Substitutions in a minibinder against a plant glutathione peroxidase

The binder covers a patch of glutathione peroxidase, from a flowering plant, that is built mostly from loops. This surface offers a tryptophan and a tyrosine to pack against, a lysine near a glutamate, and a cysteine-bearing loop with backbone groups open to hydrogen bonding.

Target sequence: MGGQSSKSVHEFIVKDAKGNDVNLSQYKGKVLLIVNVASQCGYTDQHYAEMAQLYEKYKDQGLEILAFPCNQFGAQEPGTNEEIQELACNRFKAKYPLFAKIDVNGQKQTPLYKYLKSSKSGLFRESIKWNFTKFLVDKQGNVVGRFTPENTPPGIEKDIKKLLGVASTNE

Starting binder, a helical protein of 78 residues: QSLAERLRRYRDRLPRPPEAAAAVGGDADEADDILFYVALDLFAHFPGLSEREHLAVLREMGYSEAQVERYARWYRRQ

Folding the sequences together gives this model.
């Protein structure tokens, strides 16, 4: 178990909503937006709508959004993985992956989130503070940004375009 | 249900200042961040409330005047 010295997001395995292992190495070459989500937060409707717009705009250019349900903030994601997935698909029209519900802080935090927070020599070391905290990952699996909940998806679009190599108005 | 009942039920699920402080091991700056994000979350559900009503609710939840002022500054910049 050498996870404490991981050098890339691509070294991690997470669980999908059905409990199957998903190796993040499959996302090599993609820019990743990793977000802890909740269905009952005041931010929920806006964030899901804007993530859907962002994903539709850039998915074919190499953007992937990895959404991780988390119930640690206000108990705002109480359902089962199946219920959460159904809601995301049917109400929020999420076409990007939602994974199994996780902890992002504390003793049971997933190894992925421990790594995300330790990245850039600990520059991002603060606890996750609320729903819809976002991490941006470059094509090589390096964590290059952390964004607070009020930074909505359109507010990070410039950073995403830079990492994708999109000069400006590529229709 | 009345607006007051809906607000009370929603806010009762949210952390108060002692809980925010505990969540970050007593780090005051991180606790203030949590409380700010909590305020944004809460009032996104209740858009018909005035600024004065927002601040009154935060004080009832135990926010300090500095914590209230941080939210008020954000509110006024919107």
């Amino acid at each position: 178990m050498g996870g404490q010295s991981s050098k890339s997001v691509h070294e991690f395995i997470v669980k999908d909503a059905k409990g199957n292992d998903v190796n993040l190495s499959q996302y090599k070459g993609k820019v990743l937006l990793i977000v802890n989500v909740a269905s009952q937060c005041g931010y929920t409707d806006q964030h899901y709508a804007e993530m859907a717009q962002l994903y539709e705009k850039y998915k074919d250019q190499g953007l992937e959004i990895l959404a991780f349900p988390c119930n640690q903030f206000g108990a705002q994601e109480p359902g089962t993985n199946e219920e959460i997935q159904e809601l995301a698909c049917n109400r929020f029209k999420a076409k990007y992956p939602l994974f199994a519900k996780i902890d992002v802080n504390g003793q049971k935090q997933t190894p992925l989130y421990k790594y995300l927070k330790s990245s850039k020599s600990g520059l991002f070391r603060e606890s996750i503070k609320w729903n819809f905290t976002k991490f941006l990952v470059d094509k090589q699996g390096n964590v290059v940004g952390r964004f607070t909940p009020e930074n909505t998806p359109p507010g990070i679009e410039k950073d995403i375009k830079k990492l994708l190599g999109v000069a400006s108005t590529n229709e | 249900q009345s607006l007051a009942e809906r607000l009370r039920r929603y806010r009762d699920r949210l952390p108060r200042p002692p809980e925010a402080a505990a969540a970050v091991g007593g780090d005051a700056d991180e606790a203030d961040d949590i409380l700010f994000y909590v305020a944004l979350d809460l009032f996104a559900h209740f858009p018909g409330l005035s600024e004065r009503e927002h601040l009154a609710v935060l004080r009832e939840m135990g926010y300090s005047e500095a914590q209230v002022e941080r939210y008020a500054r954000w509110y006024r910049r919107q």

Every structure here is computed, and every binding outcome is read from those models with no measurement behind it. Each step alters the parent sequence, meaning the best design so far, and is compared with it.

1. Glu53→Gln leaves predicted binding about the same. Neither side chain makes lasting contact with the target from this site in helix 4, so the charge seems to matter little. The parent sequence keeps Glu53.

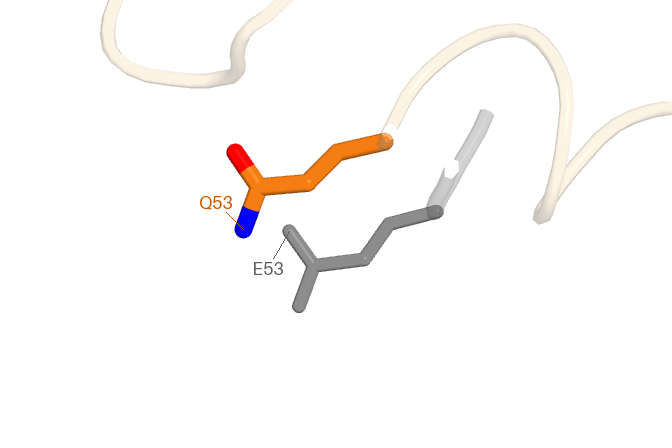
Glu53→Gln has no target residue near enough to draw; close-ups show the old side chain in gray, the new one in orange and any target residues in blue. Each close-up shows one of several predicted models, with close polar atoms joined by dashes; the discussion ignores those that don't recur across predictions.

2. Glu30→Trp is predicted to diminish binding. In helix 3, the glutamate lies against target Glu126 and Lys129. Tryptophan removes the like-charge pairing with Glu126 and rests on target Ser127 and Lys129, but hydrogen bonds from binder Arg13 to target Gln40 and from binder Tyr37 to target Tyr43 disappear. The bulky ring may shift how the binder sits, and Glu30 stays.

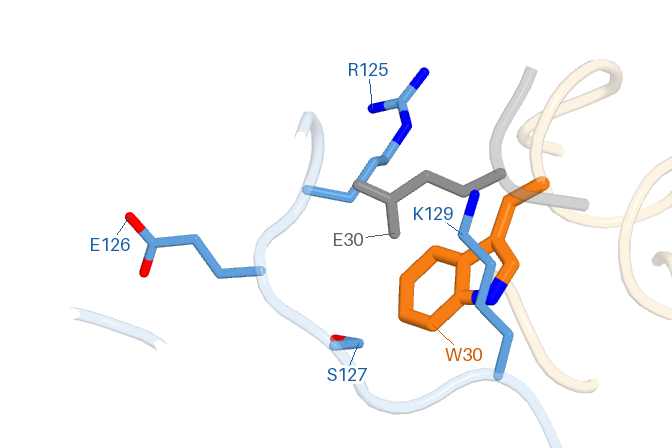
Glu30→Trp beside target Arg125, Glu126, Ser127 and Lys129.

3. With Tyr10→Asn, Tyr37→Ser and Leu40→Tyr, predicted binding is greatly reduced. In the parent sequence, Tyr10 of helix 1 hydrogen-bonds to target Gln76. On helix 3, Tyr37 nestles against target Lys129, Trp130, Thr148 and Pro149, and Leu40 meets target Tyr43. The variant cannot be placed reliably and is dropped. Losing the broad ring of Tyr37 is a plausible cause, though the three effects cannot be separated.

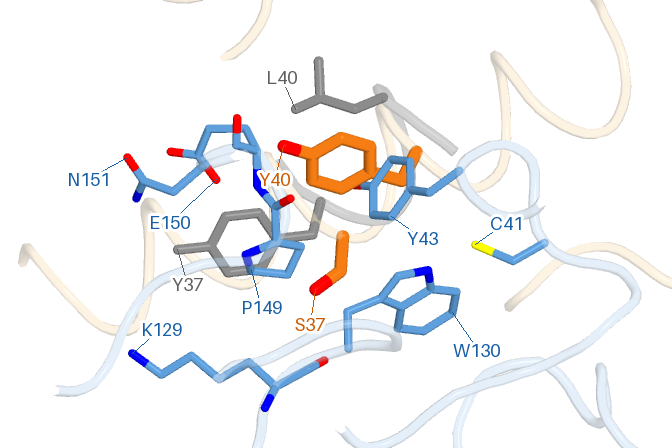
Tyr37→Ser and Leu40→Tyr, overlaid on the parent's pose near target Tyr43, Lys129, Trp130 and Pro149.

4. Asp41→Glu sharply reduces predicted binding. From helix 3, the aspartate fits against target Cys41, Tyr43 and Trp130, hydrogen-bonding to target Gln76, Trp130 and the Gly42 backbone. Glutamate has the same charge and just one more methylene, yet no dependable bound arrangement emerges. This network probably demands an exact reach, so Asp41 stays.

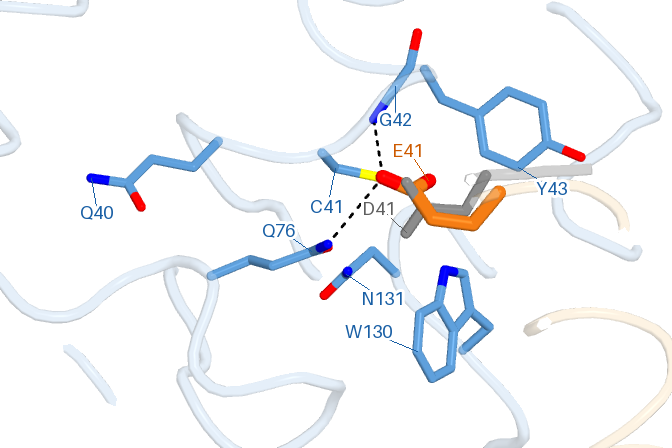
Asp41→Glu among target Cys41, Gly42, Tyr43, Gln76 and Trp130.

5. His54→Arg is predicted to boost binding. Neither residue steadily touches the target from helix 4, and binder Arg13 loses its hydrogen bond to target Gln40, so the contacts do not explain the gain. An effect on the binder's fold or overall charge is possible. Arg54 joins the parent sequence.

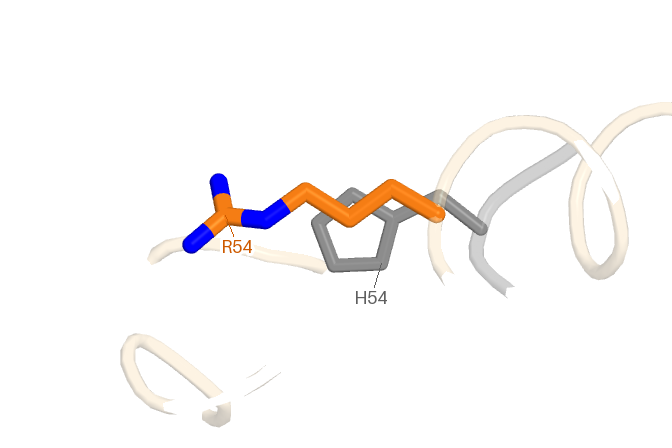
His54→Arg, with no target residue close enough to show.

6. Together, Ala28→Pro, Leu35→Ala, His45→Pro and Ser64→Thr improve predicted binding. Only position 45, in helix 3, engages the target. Histidine lies against target Cys41 and Gly42 and bonds to the backbone of target Gln40 and Gly42, whereas proline simply rests on Gly42. Meanwhile, binder Tyr10 gains a hydrogen bond to that glycine's backbone, which may offset the loss. No single substitution can be credited, and all four carry forward.

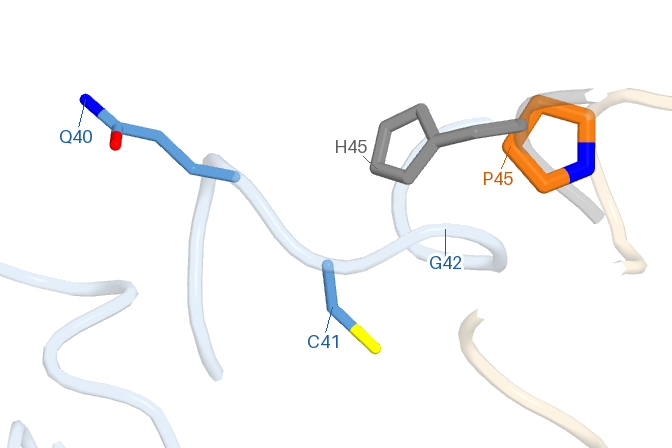
His45→Pro next to target Gln40, Cys41 and Gly42.

7. Tyr10→Glu, Asp33→Glu and Leu40→Ser are predicted to diminish binding severely. Position 33, in helix 3, keeps its salt bridge to target Lys129. Position 10, however, loses its hydrogen bonds to target Gly42 and Gln76, and position 40 trades nonpolar contact with target Tyr43 for a hydrogen bond. Those two changes look the likelier causes, although neither is tested alone. The set is discarded.

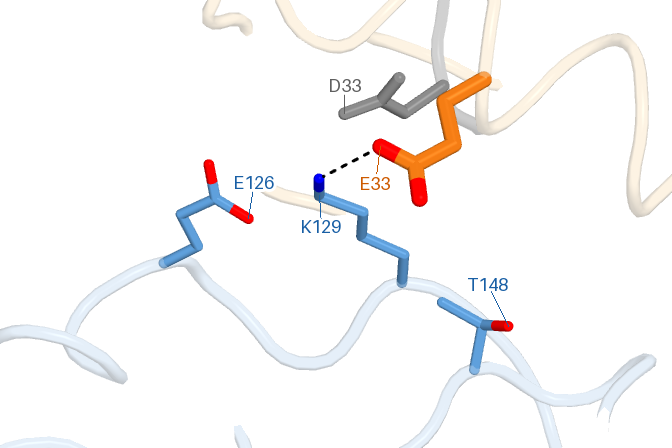
Asp33→Glu with target Glu126, Lys129 and Thr148.

8. After Asp33→Tyr, predicted binding is reduced. Tyrosine still leans on target Lys129 and removes a like charge near target Glu126, but it cannot form the salt bridge. Binder Glu30 picks up a bridge to that lysine, apparently without making up the difference. The parent sequence retains Asp33.

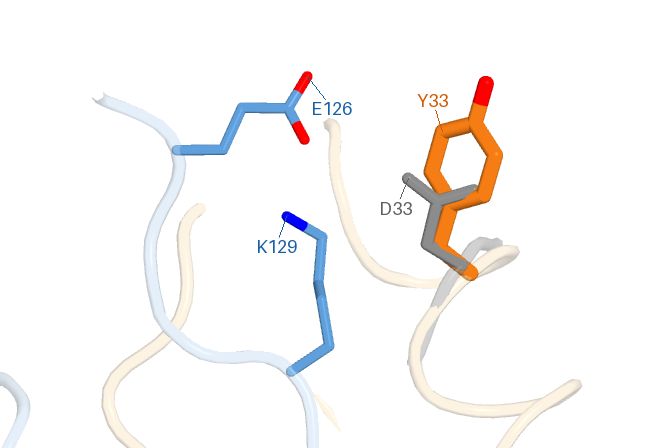
Asp33→Tyr beside target Glu126 and Lys129.

9. Ile34→Trp, Tyr37→Thr, Leu40→Phe and Ala44→Leu bring a large drop in predicted binding. The original residues line helix 3, running from Ile34 on target Lys129 and Trp130 to Ala44 on target Gly42. Enlarging three while shrinking Tyr37 probably spoils the match of shapes, but the variant has no trustworthy placement from which to judge. None is kept.

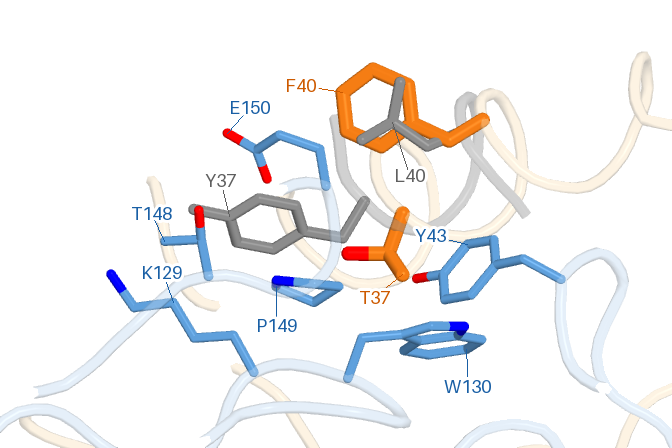
Tyr37→Thr and Leu40→Phe, overlaid on the parent's pose near target Tyr43, Trp130, Pro149 and Glu150.

10. With Gln1→Met, Pro18→Ala and Pro45→Arg, predicted binding is improved. The first two lie in loops and make no persistent target contact. Arg45 exchanges proline's contact with target Gly42 for a hydrogen bond to the backbone of target Gln40, while binder Ile34 loses touch with target Trp130. Arginine's long, hydrogen-donating side chain suits an exposed backbone and may contribute, though it is not tested alone. All three enter the parent sequence.

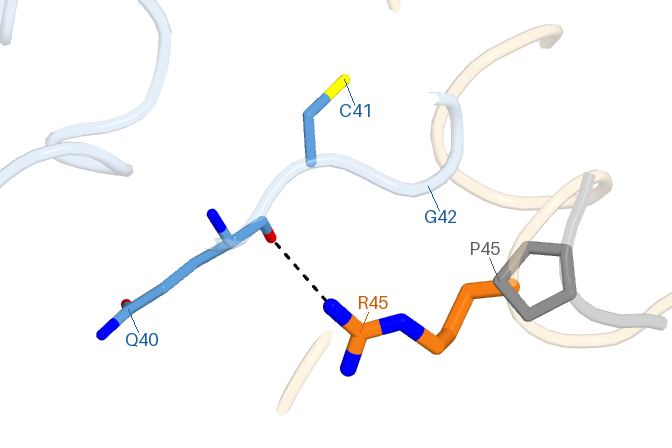
Pro45→Arg alongside target Gln40, Cys41 and Gly42.

11. Asp27→His, Glu30→Asn and Arg45→Tyr reduce predicted binding. Several contacts are gained: loop residue His27 makes a backbone hydrogen bond with target Ser127, and Tyr45 bonds to the backbone of target Gln40 and Cys41. Asn30, however, touches only target Lys129, giving up glutamate's contact with target Glu126 and hydrogen bonds to Ser127. That loss or the altered charges may outweigh the gains. The parent sequence stands.

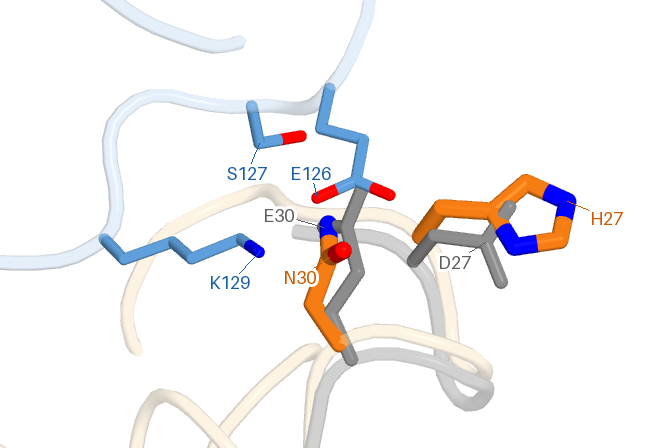
Glu30→Asn and Asp27→His near target Glu126, Ser127 and Lys129.

12. Val57→Ile is predicted to diminish binding. This helix 4 position has no stable target contact in either form, so the interface offers no explanation. The extra methyl group might crowd the binder's own fold, and Val57 stays.

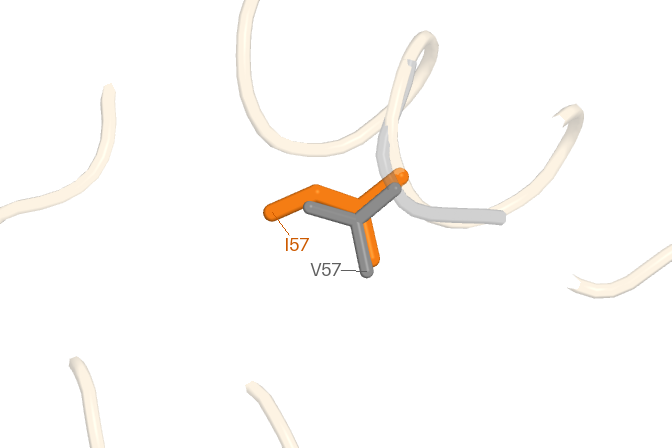
Val57→Ile, with no target residue within drawing distance.

13. Combining Val24→Ala, Phe36→Met and Tyr37→Leu reduces predicted binding. In the parent sequence, Val24 of helix 2 sits against target Phe73 and Trp130 and makes a backbone hydrogen bond with target Asn105, all of which alanine loses. Leu37 keeps much of tyrosine's packing and adds a backbone hydrogen bond with target Tyr43, but no longer reaches target Thr148. Position 36 only grazes target Glu150 either way. Thinner nonpolar coverage is a reasonable explanation, and the set is dropped.

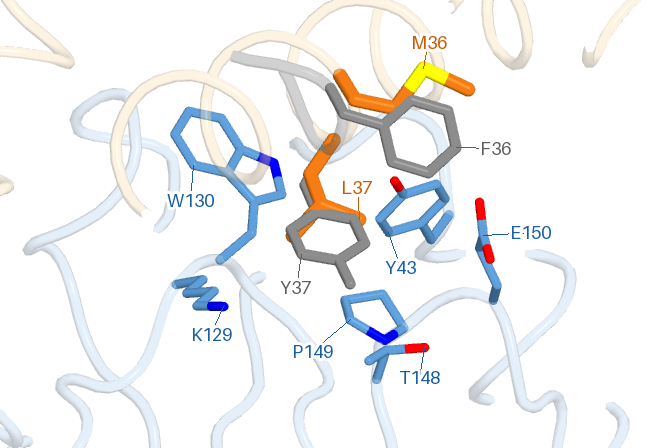
Tyr37→Leu and Phe36→Met with target Tyr43, Trp130, Thr148, Pro149 and Glu150.

14. For Phe36→Gln, Asp41→Glu and Ala44→Gln, predicted binding is much reduced, and the model gives no credible complex. Glu41 had this effect alone in step 4 and may be sufficient here. Glutamine could also be too large where binder Ala44 fits against target Gly42 and Tyr43. The parent sequence is unchanged.

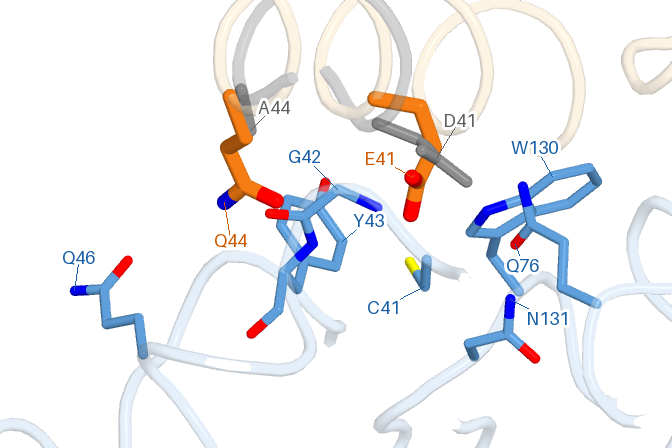
Asp41→Glu and Ala44→Gln, overlaid on the parent's pose near target Gly42, Tyr43, Gln76 and Trp130.

15. Pro15→Glu, Tyr37→Lys, Leu40→Tyr and Asp41→Asn are predicted to diminish binding greatly. Binder Pro15, in a loop, joins Tyr37 and Asp41 around target Trp130. The variant would put charges beside that ring and neutralize the aspartate in the hydrogen-bond network. Either could hurt, but its position on the target is too uncertain to tell, and it is set aside.

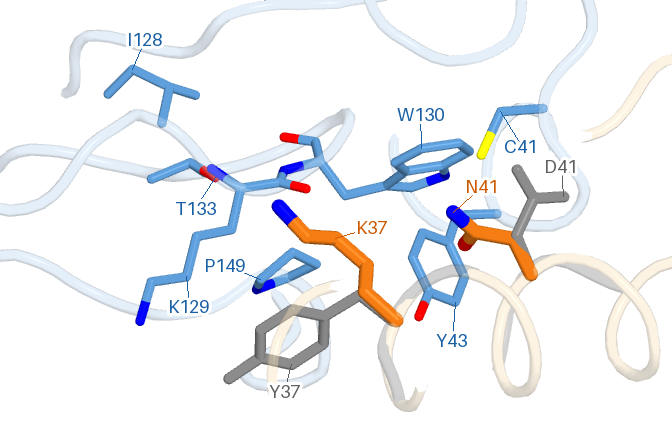
Tyr37→Lys and Asp41→Asn, overlaid on the parent's pose near target Cys41, Tyr43, Lys129 and Trp130.

The best design is the one made in step 10, with a confidently modelled interface and predicted binding far better than at the start. Its net substitutions are Gln1→Met, Pro18→Ala, Ala28→Pro, Leu35→Ala, His45→Arg, His54→Arg and Ser64→Thr.

Final sequence: MSLAERLRRYRDRLPRPAEAAAAVGGDPDEADDIAFYVALDLFARFPGLSERERLAVLREMGYTEAQVERYARWYRRQ

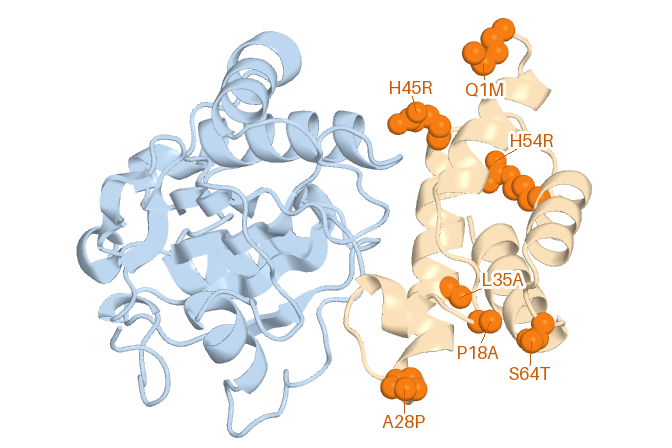
The whole final complex, with the target in pale blue, the binder in pale orange and side chains that differ from the start as orange spheres.

The predictions favor a binder that surrounds target Trp130 with nonpolar and aromatic side chains, here Leu14, Pro15, Val24, Tyr37 and Val38, and sets a short aspartate beside it at position 41. They also favor an acid at binder position 33 for target Lys129, and glutamate at 30 for target Ser127. With support only from grouped substitutions, they prefer tyrosine at 10 for target Gly42 and Gln76, leucine at 40 for target Tyr43, a small alanine at 44, and arginine at 45 for the backbone of target Gln40.

Changes to avoid are a longer acid at binder position 41, aromatic bulk at 30 or 33, and combinations that replace Tyr37 or Leu40. Positions away from the target matter as well, since the models prefer arginine to histidine at 54 and valine to isoleucine at 57.